Engineer: The target is a DUF2505 domain-containing protein from an unclassified Rhodococcus: MPKSFATTIELEHDLEAVHAALTDEAYWQFRLRESASAEVTIESPGPGALSVKVVETTDPEKFPAVVRAVVRGPMKIERTDSWGPLVDSRAKGQFGGRSNAIPVTIKGTFVLRGTNSGCAIDVEGSVKVKIPLVGGQIESLAKQMVMQMIERDGGEIHDWLTR

The starting nanobody, numbered sequentially along its chain, is: EVQLQASGGGFVQPGGSLRLSCAASGYTLSDRYMGWFRQAPGKEREFVSAIYGVYSGYTYYADSVKGRFTISRDNSKNTVYLQMNSLRAEDTATYYCAPLRPLFFFFVVSDYNYWGQGTQVTVSS

Backbone model:
């Protein structure tokens, strides 16, 4: 059974400013500056839209024991993010994640909307791991990591907009 | 050569407070992820808190310490701090600071082994 999650990122920045950052190649290059070993593809599928793909290679020693027990050699981790145009004071996005080392599928959606104090991003998604016996443990761990990553995403947007 | 030195540990009663410091040499903290980790005997080292941001200090906390611990940074002293309040027995551990490397999917994990000896925090009545 896939593990589902939902959360909301609250931001004290204007809706238009946050959307502009999310669809700006310069924001993504800044955010990924410490990932020099990563393969990054940034494309604009249309006006006010952006697609980002990041593939990083990492050492399984960076992960908890349950992951280390099932992974041999370097892990490649792929994340995709896409954001559509701002329409009727809302923008939609999607994200996905996978790895060559573990049969994990992470997918979800973003909705950017205005609030009284700025804007918010509603996040919904799921994690699925196809490993007998330990798949549920790895799914739970991956969900926790994705939730922390989403909190980090909020912080990265905030850092950029306070430049 | 990079050196990170954690200090400020000690003995404290439950409910007490301590402030840890992490001074760096050979490494500029202001534009990097920095984190605090802790390790109790017989357990794996675990993440406690991180700070990042070139223009602002965005912070992350493990669920077990949210609301009790505060990470901060003083760039003029090239030092990161961990203010620990409302300490509990389960916070007893050796605390380490380390540079972190962001992984796009996962919470920040250190790429380098700069753990040093750490600083001991003991919380007991």
């Amino acid at each position: 059974m896939p593990k589902s999650f939902a959360t909301t990122i609250e931001l004290e920045h204007d809706l238009e400013a946050v959307h502009a950052a999310l669809t700006d190649e310069a924001y993504w290059q800044f955010r990924l500056r410490e990932s020099a070993s990563a393969e990054v593809t940034i494309e604009s599928p249309g006006p006010g839209a952006l697609s980002v793909k990041v593939v990083e290679t990492t050492d399984p020693e960076k992960f908890p024991a349950v992951v280390r027990a099932v992974v041999r050699g370097p892990m490649k981790i792929e994340r995709t993010d896409s954001w559509g145009p701002l329409v009727d004071s809302r923008a939609k996005g999607q994200f996905g994640g996978r790895s060559n080392a573990i049969p994990v599928t992470i997918k979800g959606t973003f909705v950017l909307r205005g609030t009284n104090s700025g804007c918010a991003i509603d996040v919904e998604g799921s994690v699925k791991v196809k490993i007998p016996l330990v798949g549920g443990q790895i799914e739970s761990l991956a969900k926790q990591m994705v939730m922390q990553m989403i909190e980090r995403d909020g912080g990265e947007i905030h850092d950029w907009l306070t430049r | 050569e990079v050196q990170l030195q954690a200090s400020g540990g000690g003995f404290v009663q439950p409910g007490g407070s301590l402030r840890l410091s992490c001074a760096a040499s050979g490494y500029t903290l202001s534009d990097r992820y920095m984190g605090w980790f802790r390790q109790a005997p017989g357990k794996e080292r675990e993440f406690v808190s991180a700070i990042y941001g070139v223009y602002s200090g965005y912070t992350y906390y493990a669920d077990s310490v949210k609301g009790r611990f505060t990470i901060s940074r003083d760039n003029s002293k090239n030092t990161v701090y961990l203010q620990m309040n409302s300490l509990r027995a389960e916070d007893t551990a050796t605390y380490y600071c380390a540079p972190l490397r962001p992984l796009f999917f996962f919470f920040v994990v250190s790429d380098y082994n700069y753990w040093g000896q750490g600083t001991q925090v003991t919380v007991s009545s």

Where does it sit?

Analyst: On a largely helical face. Its CDR3 phenylalanines reach hydrophobic target residues including Trp28, Leu32, Phe63, Ile77 and Met149, while CDR2 lies along the helix carrying target Glu156 and Asp159. Every structure and binding outcome here is computed, not measured.

Engineer: Could Tyr52→Lys in CDR2 give the binder a tighter hold?

Analyst: Yes, a tighter predicted hold. Tyrosine hydrogen-bonds to target Arg33 and rests against Glu156. Lysine forms salt bridges with Glu156 and Asp159, which apparently outweigh having Arg33 and Arg152 nearby. This candidate becomes the incumbent, the design to beat.

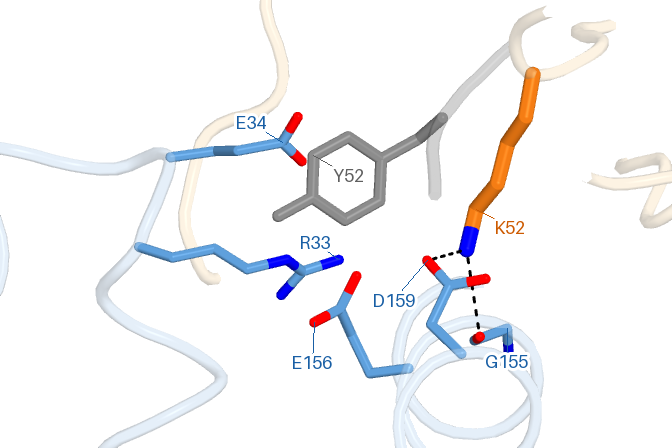
Tyr52→Lys near target Arg33, Glu156 and Asp159, with the old side chain gray, the new orange and target residues blue. Only one of the repeated predictions is pictured each time, with dashes for its possible hydrogen bonds; the text counts only contacts that most of the models share.

Engineer: If built, would Lys52→Phe with CDR3's Val108→Ile and Asp111→Glu beat the incumbent?

Analyst: Probably not; it would fall far short. Phenylalanine lies against target Arg152, Gly155 and Glu156 but cannot form salt bridges, and the binder shifts. The other replacements keep their contacts as before, making the lost charge the likeliest cause.

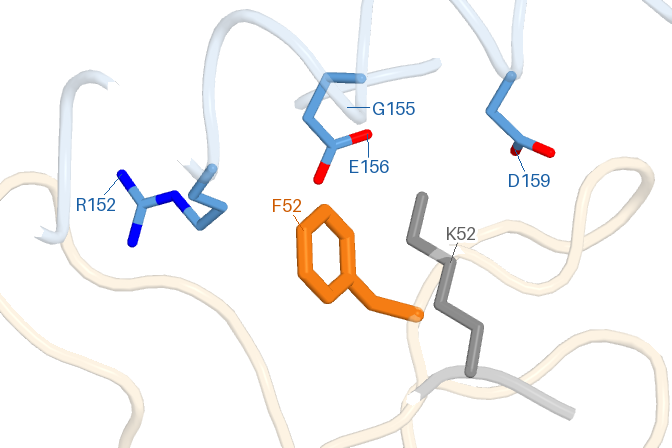
Lys52→Phe beside target Arg152, Glu156 and Asp159.

Engineer: Predict the consequence of Pro102→Tyr, Leu103→Trp and Phe106→Asp in CDR3.

Analyst: Probably far weaker engagement, with no reliable placement on the target. Phe106 normally nestles among target Phe63, Ile77, Met145 and Met149, poor surroundings for a charge, though either bulky neighboring replacement could also contribute.

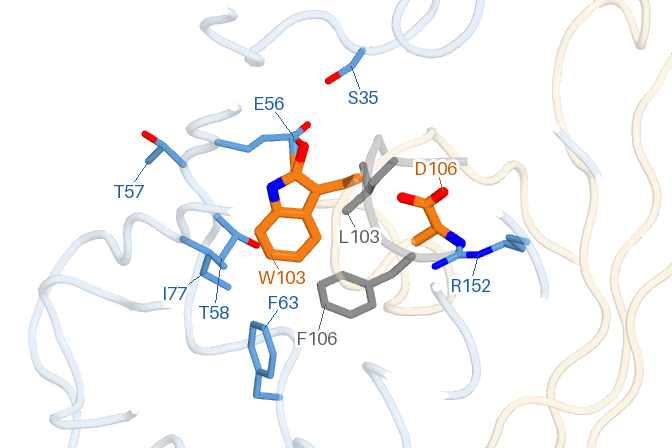
Leu103→Trp and Phe106→Asp with target Glu56, Phe63 and Ile77.

Engineer: Does Tyr55→Gly in CDR2 with Phe105→Leu in CDR3 bind more tightly?

Analyst: No; predicted binding is much weaker. Position 55 has no lasting contact either way. Leucine retains target Ile77, Arg79 and Met149 but no longer packs against Val54 or Glu56. That hardly explains so large a drop.

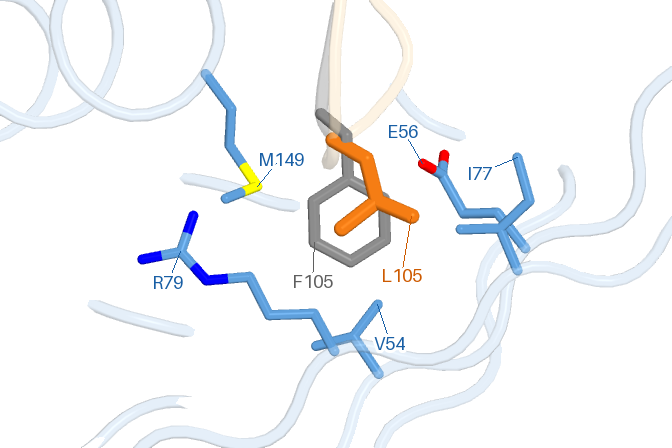
Phe105→Leu among target Val54, Ile77 and Met149.

Engineer: Do Tyr58→Glu in CDR2 and Phe104→Tyr in CDR3 represent an improvement?

Analyst: No, a large predicted regression, and the binder's position becomes uncertain. In the incumbent, Tyr58 covers target Gly154, Gly155 and His158, while Phe104 fills a pocket of Trp28, Arg31, Leu32, Ala38, Val40 and Val54. Added polarity might disturb either fit.

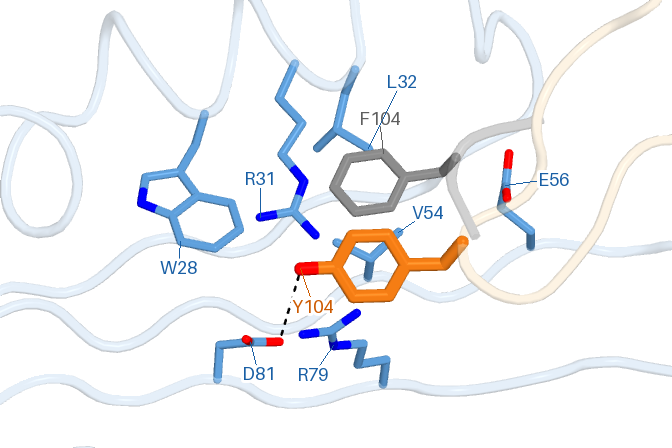
Phe104→Tyr near target Trp28, Leu32 and Val54.

Engineer: Could CDR1's Tyr33→Leu, with Pro102→Phe and Phe105→Met, tighten the hold?

Analyst: No, the expected hold is far looser, and no dependable complex emerges. Tyr33 and Pro102 both normally touch target Glu34. Losing proline may relax the loop, but the replacements cannot be separated.

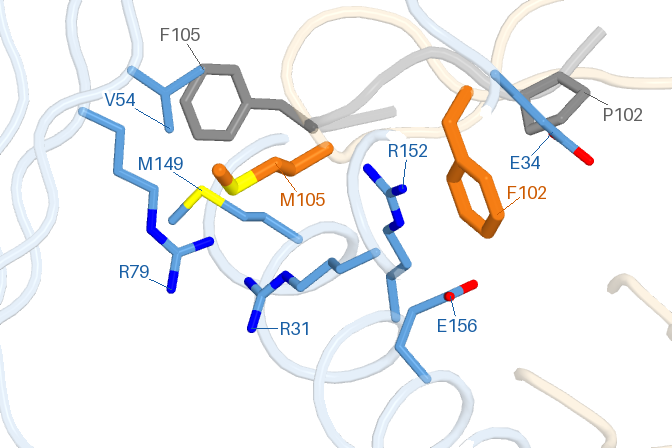
Phe105→Met and Pro102→Phe with target Glu34, Arg79 and Met149.

Engineer: Would Phe105→Leu alone beat the incumbent?

Analyst: Probably not; it would fall short. Leucine keeps the backbone hydrogen bond to target Glu56 and most of the packing, but misses Val54. In this setting, the smaller side chain seems to fill the space less well.

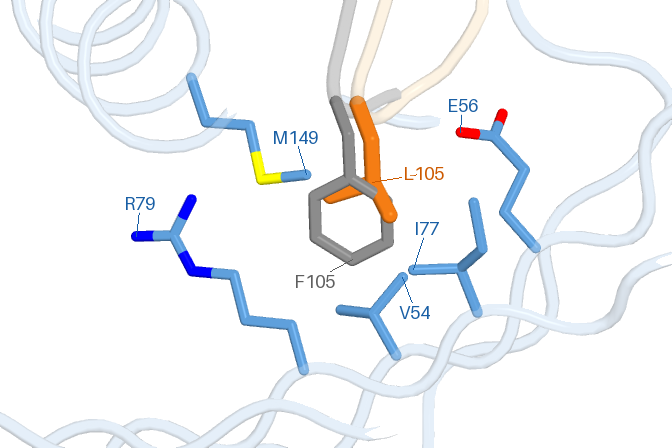
Phe105→Leu beside target Val54, Glu56 and Ile77.

Engineer: What follows from Phe104→Tyr alone?

Analyst: Probably much weaker engagement. The ring loses target Trp28, Ala38 and Val40 and meets Glu56 and Arg79 instead, while binder Tyr33 and Pro102 release target Glu34. The hydrophobic pocket appears to accommodate a hydroxyl poorly.

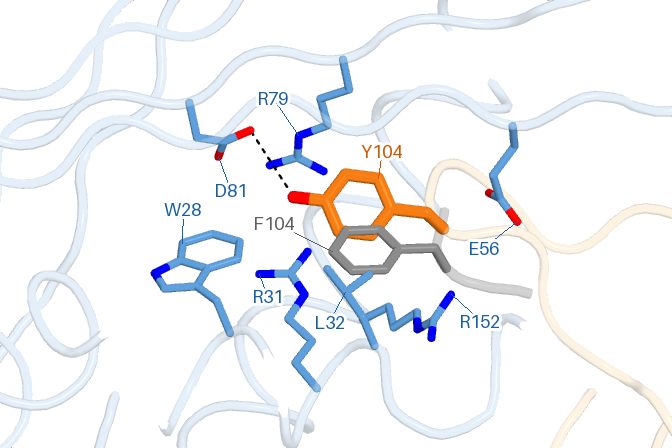
Phe104→Tyr with target Trp28, Glu56 and Arg79.

Engineer: Does Arg101→Ser in CDR3, with Phe105→Glu, bind more tightly?

Analyst: No; modelled binding is far weaker. Serine removes a like charge near target Lys62 and makes a backbone hydrogen bond to Arg152. Glutamate pairs with Lys62, abandoning the Ile77 and Met149 patch. The salt bridge seems poor compensation for that packing.

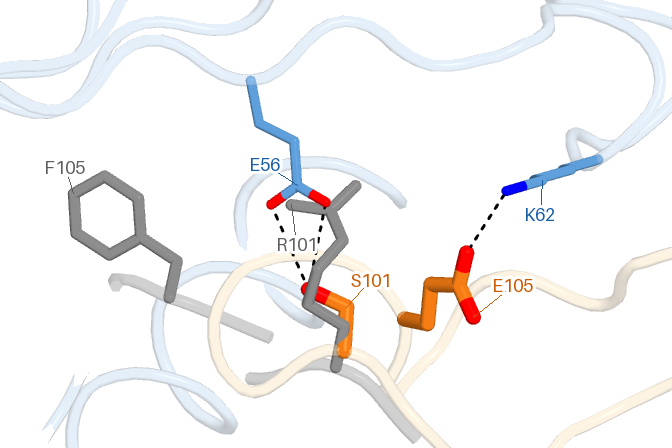
Phe105→Glu and Arg101→Ser near target Glu56 and Lys62, with the old binder overlaid on the new pose.

Engineer: Are Tyr58→Asn, Leu103→His and Phe104→Asp an improvement?

Analyst: No, a predicted regression. The binder shifts: Asn58 hydrogen-bonds to target Gly155's backbone, His103 to Ser35, and Asp104 leaves the pocket for Lys62. These polar contacts apparently cannot replace the aromatic packing.

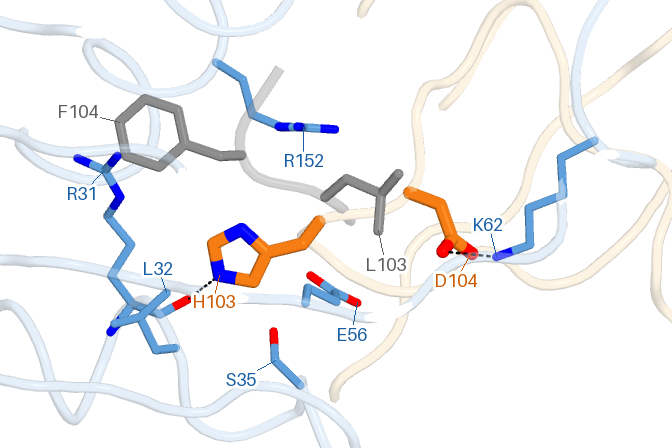
Phe104→Asp and Leu103→His near target Leu32, Ser35 and Lys62, with the old binder overlaid on the new pose.

Engineer: Could Tyr33→Val, CDR2's Gly57→Asp and Phe105→Leu strengthen the hold?

Analyst: Yes, a much tighter predicted hold. Valine gives up target Glu34, which now forms a salt bridge with binder Lys52. Asp57 adds a hydrogen bond to target His158. Leu105 makes the same contacts as when it lost alone, so the gain plausibly comes from the other replacements or the combination. All three enter the incumbent.

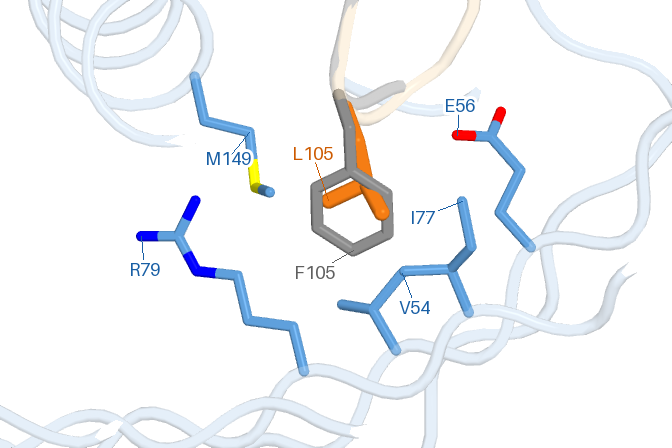
Phe105→Leu among target Glu56, Ile77, Arg79 and Met149.

Engineer: Would Tyr58→Val, Phe104→Tyr and CDR3's Ser110→Asp beat that?

Analyst: Probably not; they would fall well short. Asp110 gains a backbone hydrogen bond to target Lys62. However, Val58 loses target Gly154 and Gly155, and Tyr104 loses Trp28 and the backbone bond to Arg31, echoing its solo result.

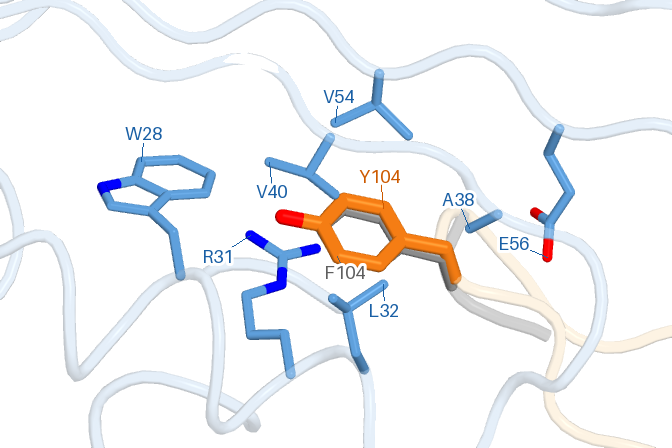
Phe104→Tyr amid target Trp28, Arg31 and Val40.

Engineer: Predict the effect of Lys52→Arg, Tyr58→Leu and Leu103→Gly.

Analyst: Probably far weaker engagement. Arginine retains target Glu156 and Asp159 but not Glu34. Leu58 reaches only His158, and Gly103 loses the Glu56 packing and the backbone bond to Arg152. The binder shifts, separating its Asp57 from target His158. No single culprit is isolated.

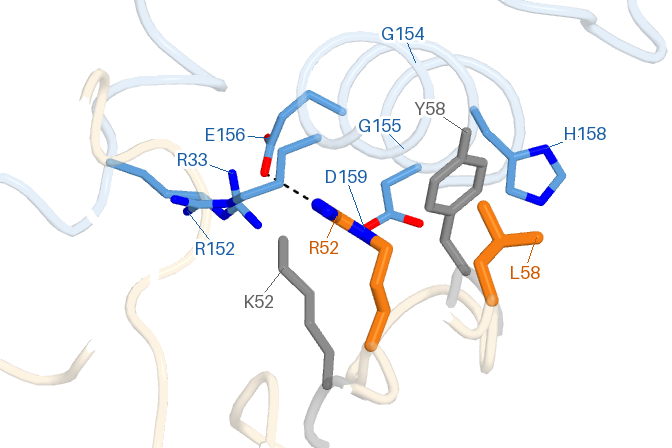
Lys52→Arg and Tyr58→Leu along target Gly155, Glu156, His158 and Asp159.

Engineer: Does Tyr55→Gly with Ser110→Asp bind more tightly than the incumbent?

Analyst: Yes, it is predicted to, and both are kept. Position 55 still has no lasting contact. Ser110 only grazes target Lys62, whereas Asp110 makes a backbone hydrogen bond to it, and its negative charge may suit that lysine. Each appeared in a losing candidate, so company seems to matter.

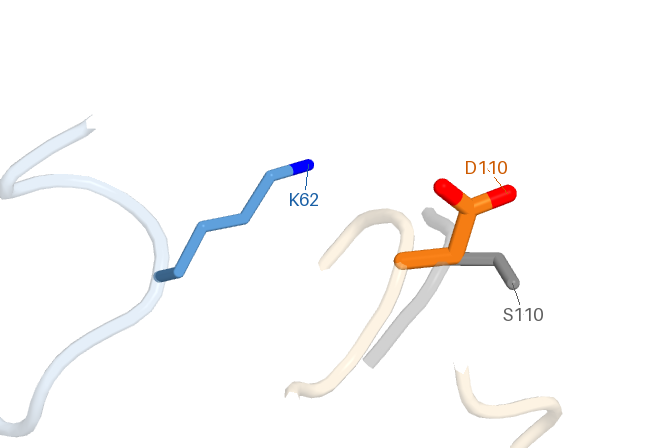
Ser110→Asp beside target Lys62.

Engineer: Do Phe106→Met, Phe107→His and Tyr112→Leu, all in CDR3, improve binding?

Analyst: No, a large computed regression. Met106 keeps target Met145 and Met149 but loses Phe63 and Ile77. His107 hydrogen-bonds to Arg152 but drops the backbone bond to Gln148. Leu112 loses tyrosine's hold on Lys62 and Phe63. The broad aromatic rings probably cover this surface better.

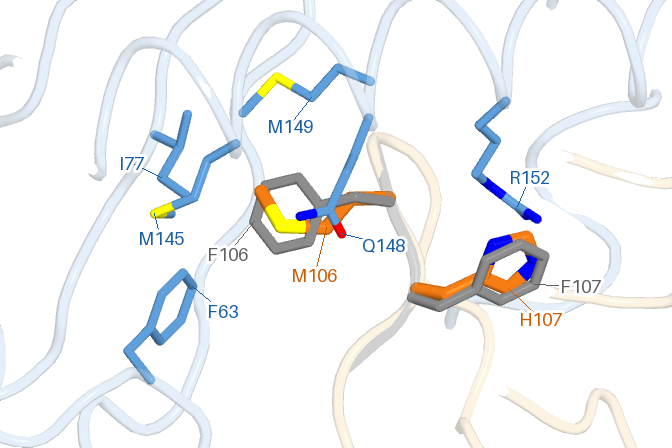
Phe106→Met and Phe107→His with target Phe63, Ile77, Gln148 and Arg152.

Engineer: Could Pro102→Gln, Phe107→Thr and Tyr112→Asp tighten the hold?

Analyst: No, the predicted hold is far looser. Gln102 trades target Glu34 for Arg152, Thr107 merely brushes Arg152, and Asp112 makes no sustained contact. Binder Lys52 and Asp57 also lose target Glu34 and His158, respectively, suggesting the disturbance spreads beyond CDR3.

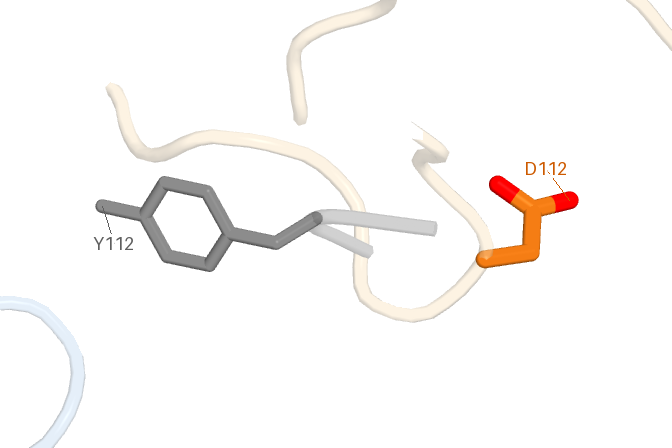
Tyr112→Asp, with the old binder overlaid on the new pose and no target residue close enough to draw.

Engineer: Which design comes out best?

Analyst: The one carrying Tyr33→Val, Tyr52→Lys, Tyr55→Gly, Gly57→Asp, Phe105→Leu and Ser110→Asp. It has a confidently modelled interface and is predicted to bind far better than the start: EVQLQASGGGFVQPGGSLRLSCAASGYTLSDRVMGWFRQAPGKEREFVSAIKGVGSDYTYYADSVKGRFTISRDNSKNTVYLQMNSLRAEDTATYYCAPLRPLFLFFVVDDYNYWGQGTQVTVSS

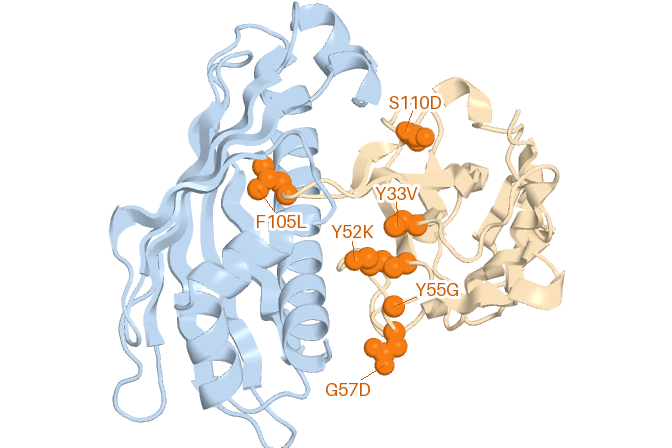
The final complex, target pale blue and binder pale orange, with side chains that differ from the start as orange spheres.

Engineer: What does this target want from a binder?

Analyst: The predictions favor a hydrophobic CDR3 with polar contacts around it. Binder Phe104 belongs in the target's Trp28 pocket, with a hydrophobic residue at 105 and Phe106 against target Ile77 and Met149. Binder Lys52 suits the acidic cluster of target Glu34, Glu156 and Asp159.

With less certainty, since they were changed only in groups, the predictions favor keeping binder Pro102, Leu103 and the aromatics at 58, 107 and 112, and adding Val33, Asp57 near target His158 and Asp110 near target Lys62. They disfavor a hydroxyl at binder position 104, acidic residues at 104 through 106, and giving up the positive charge at 52.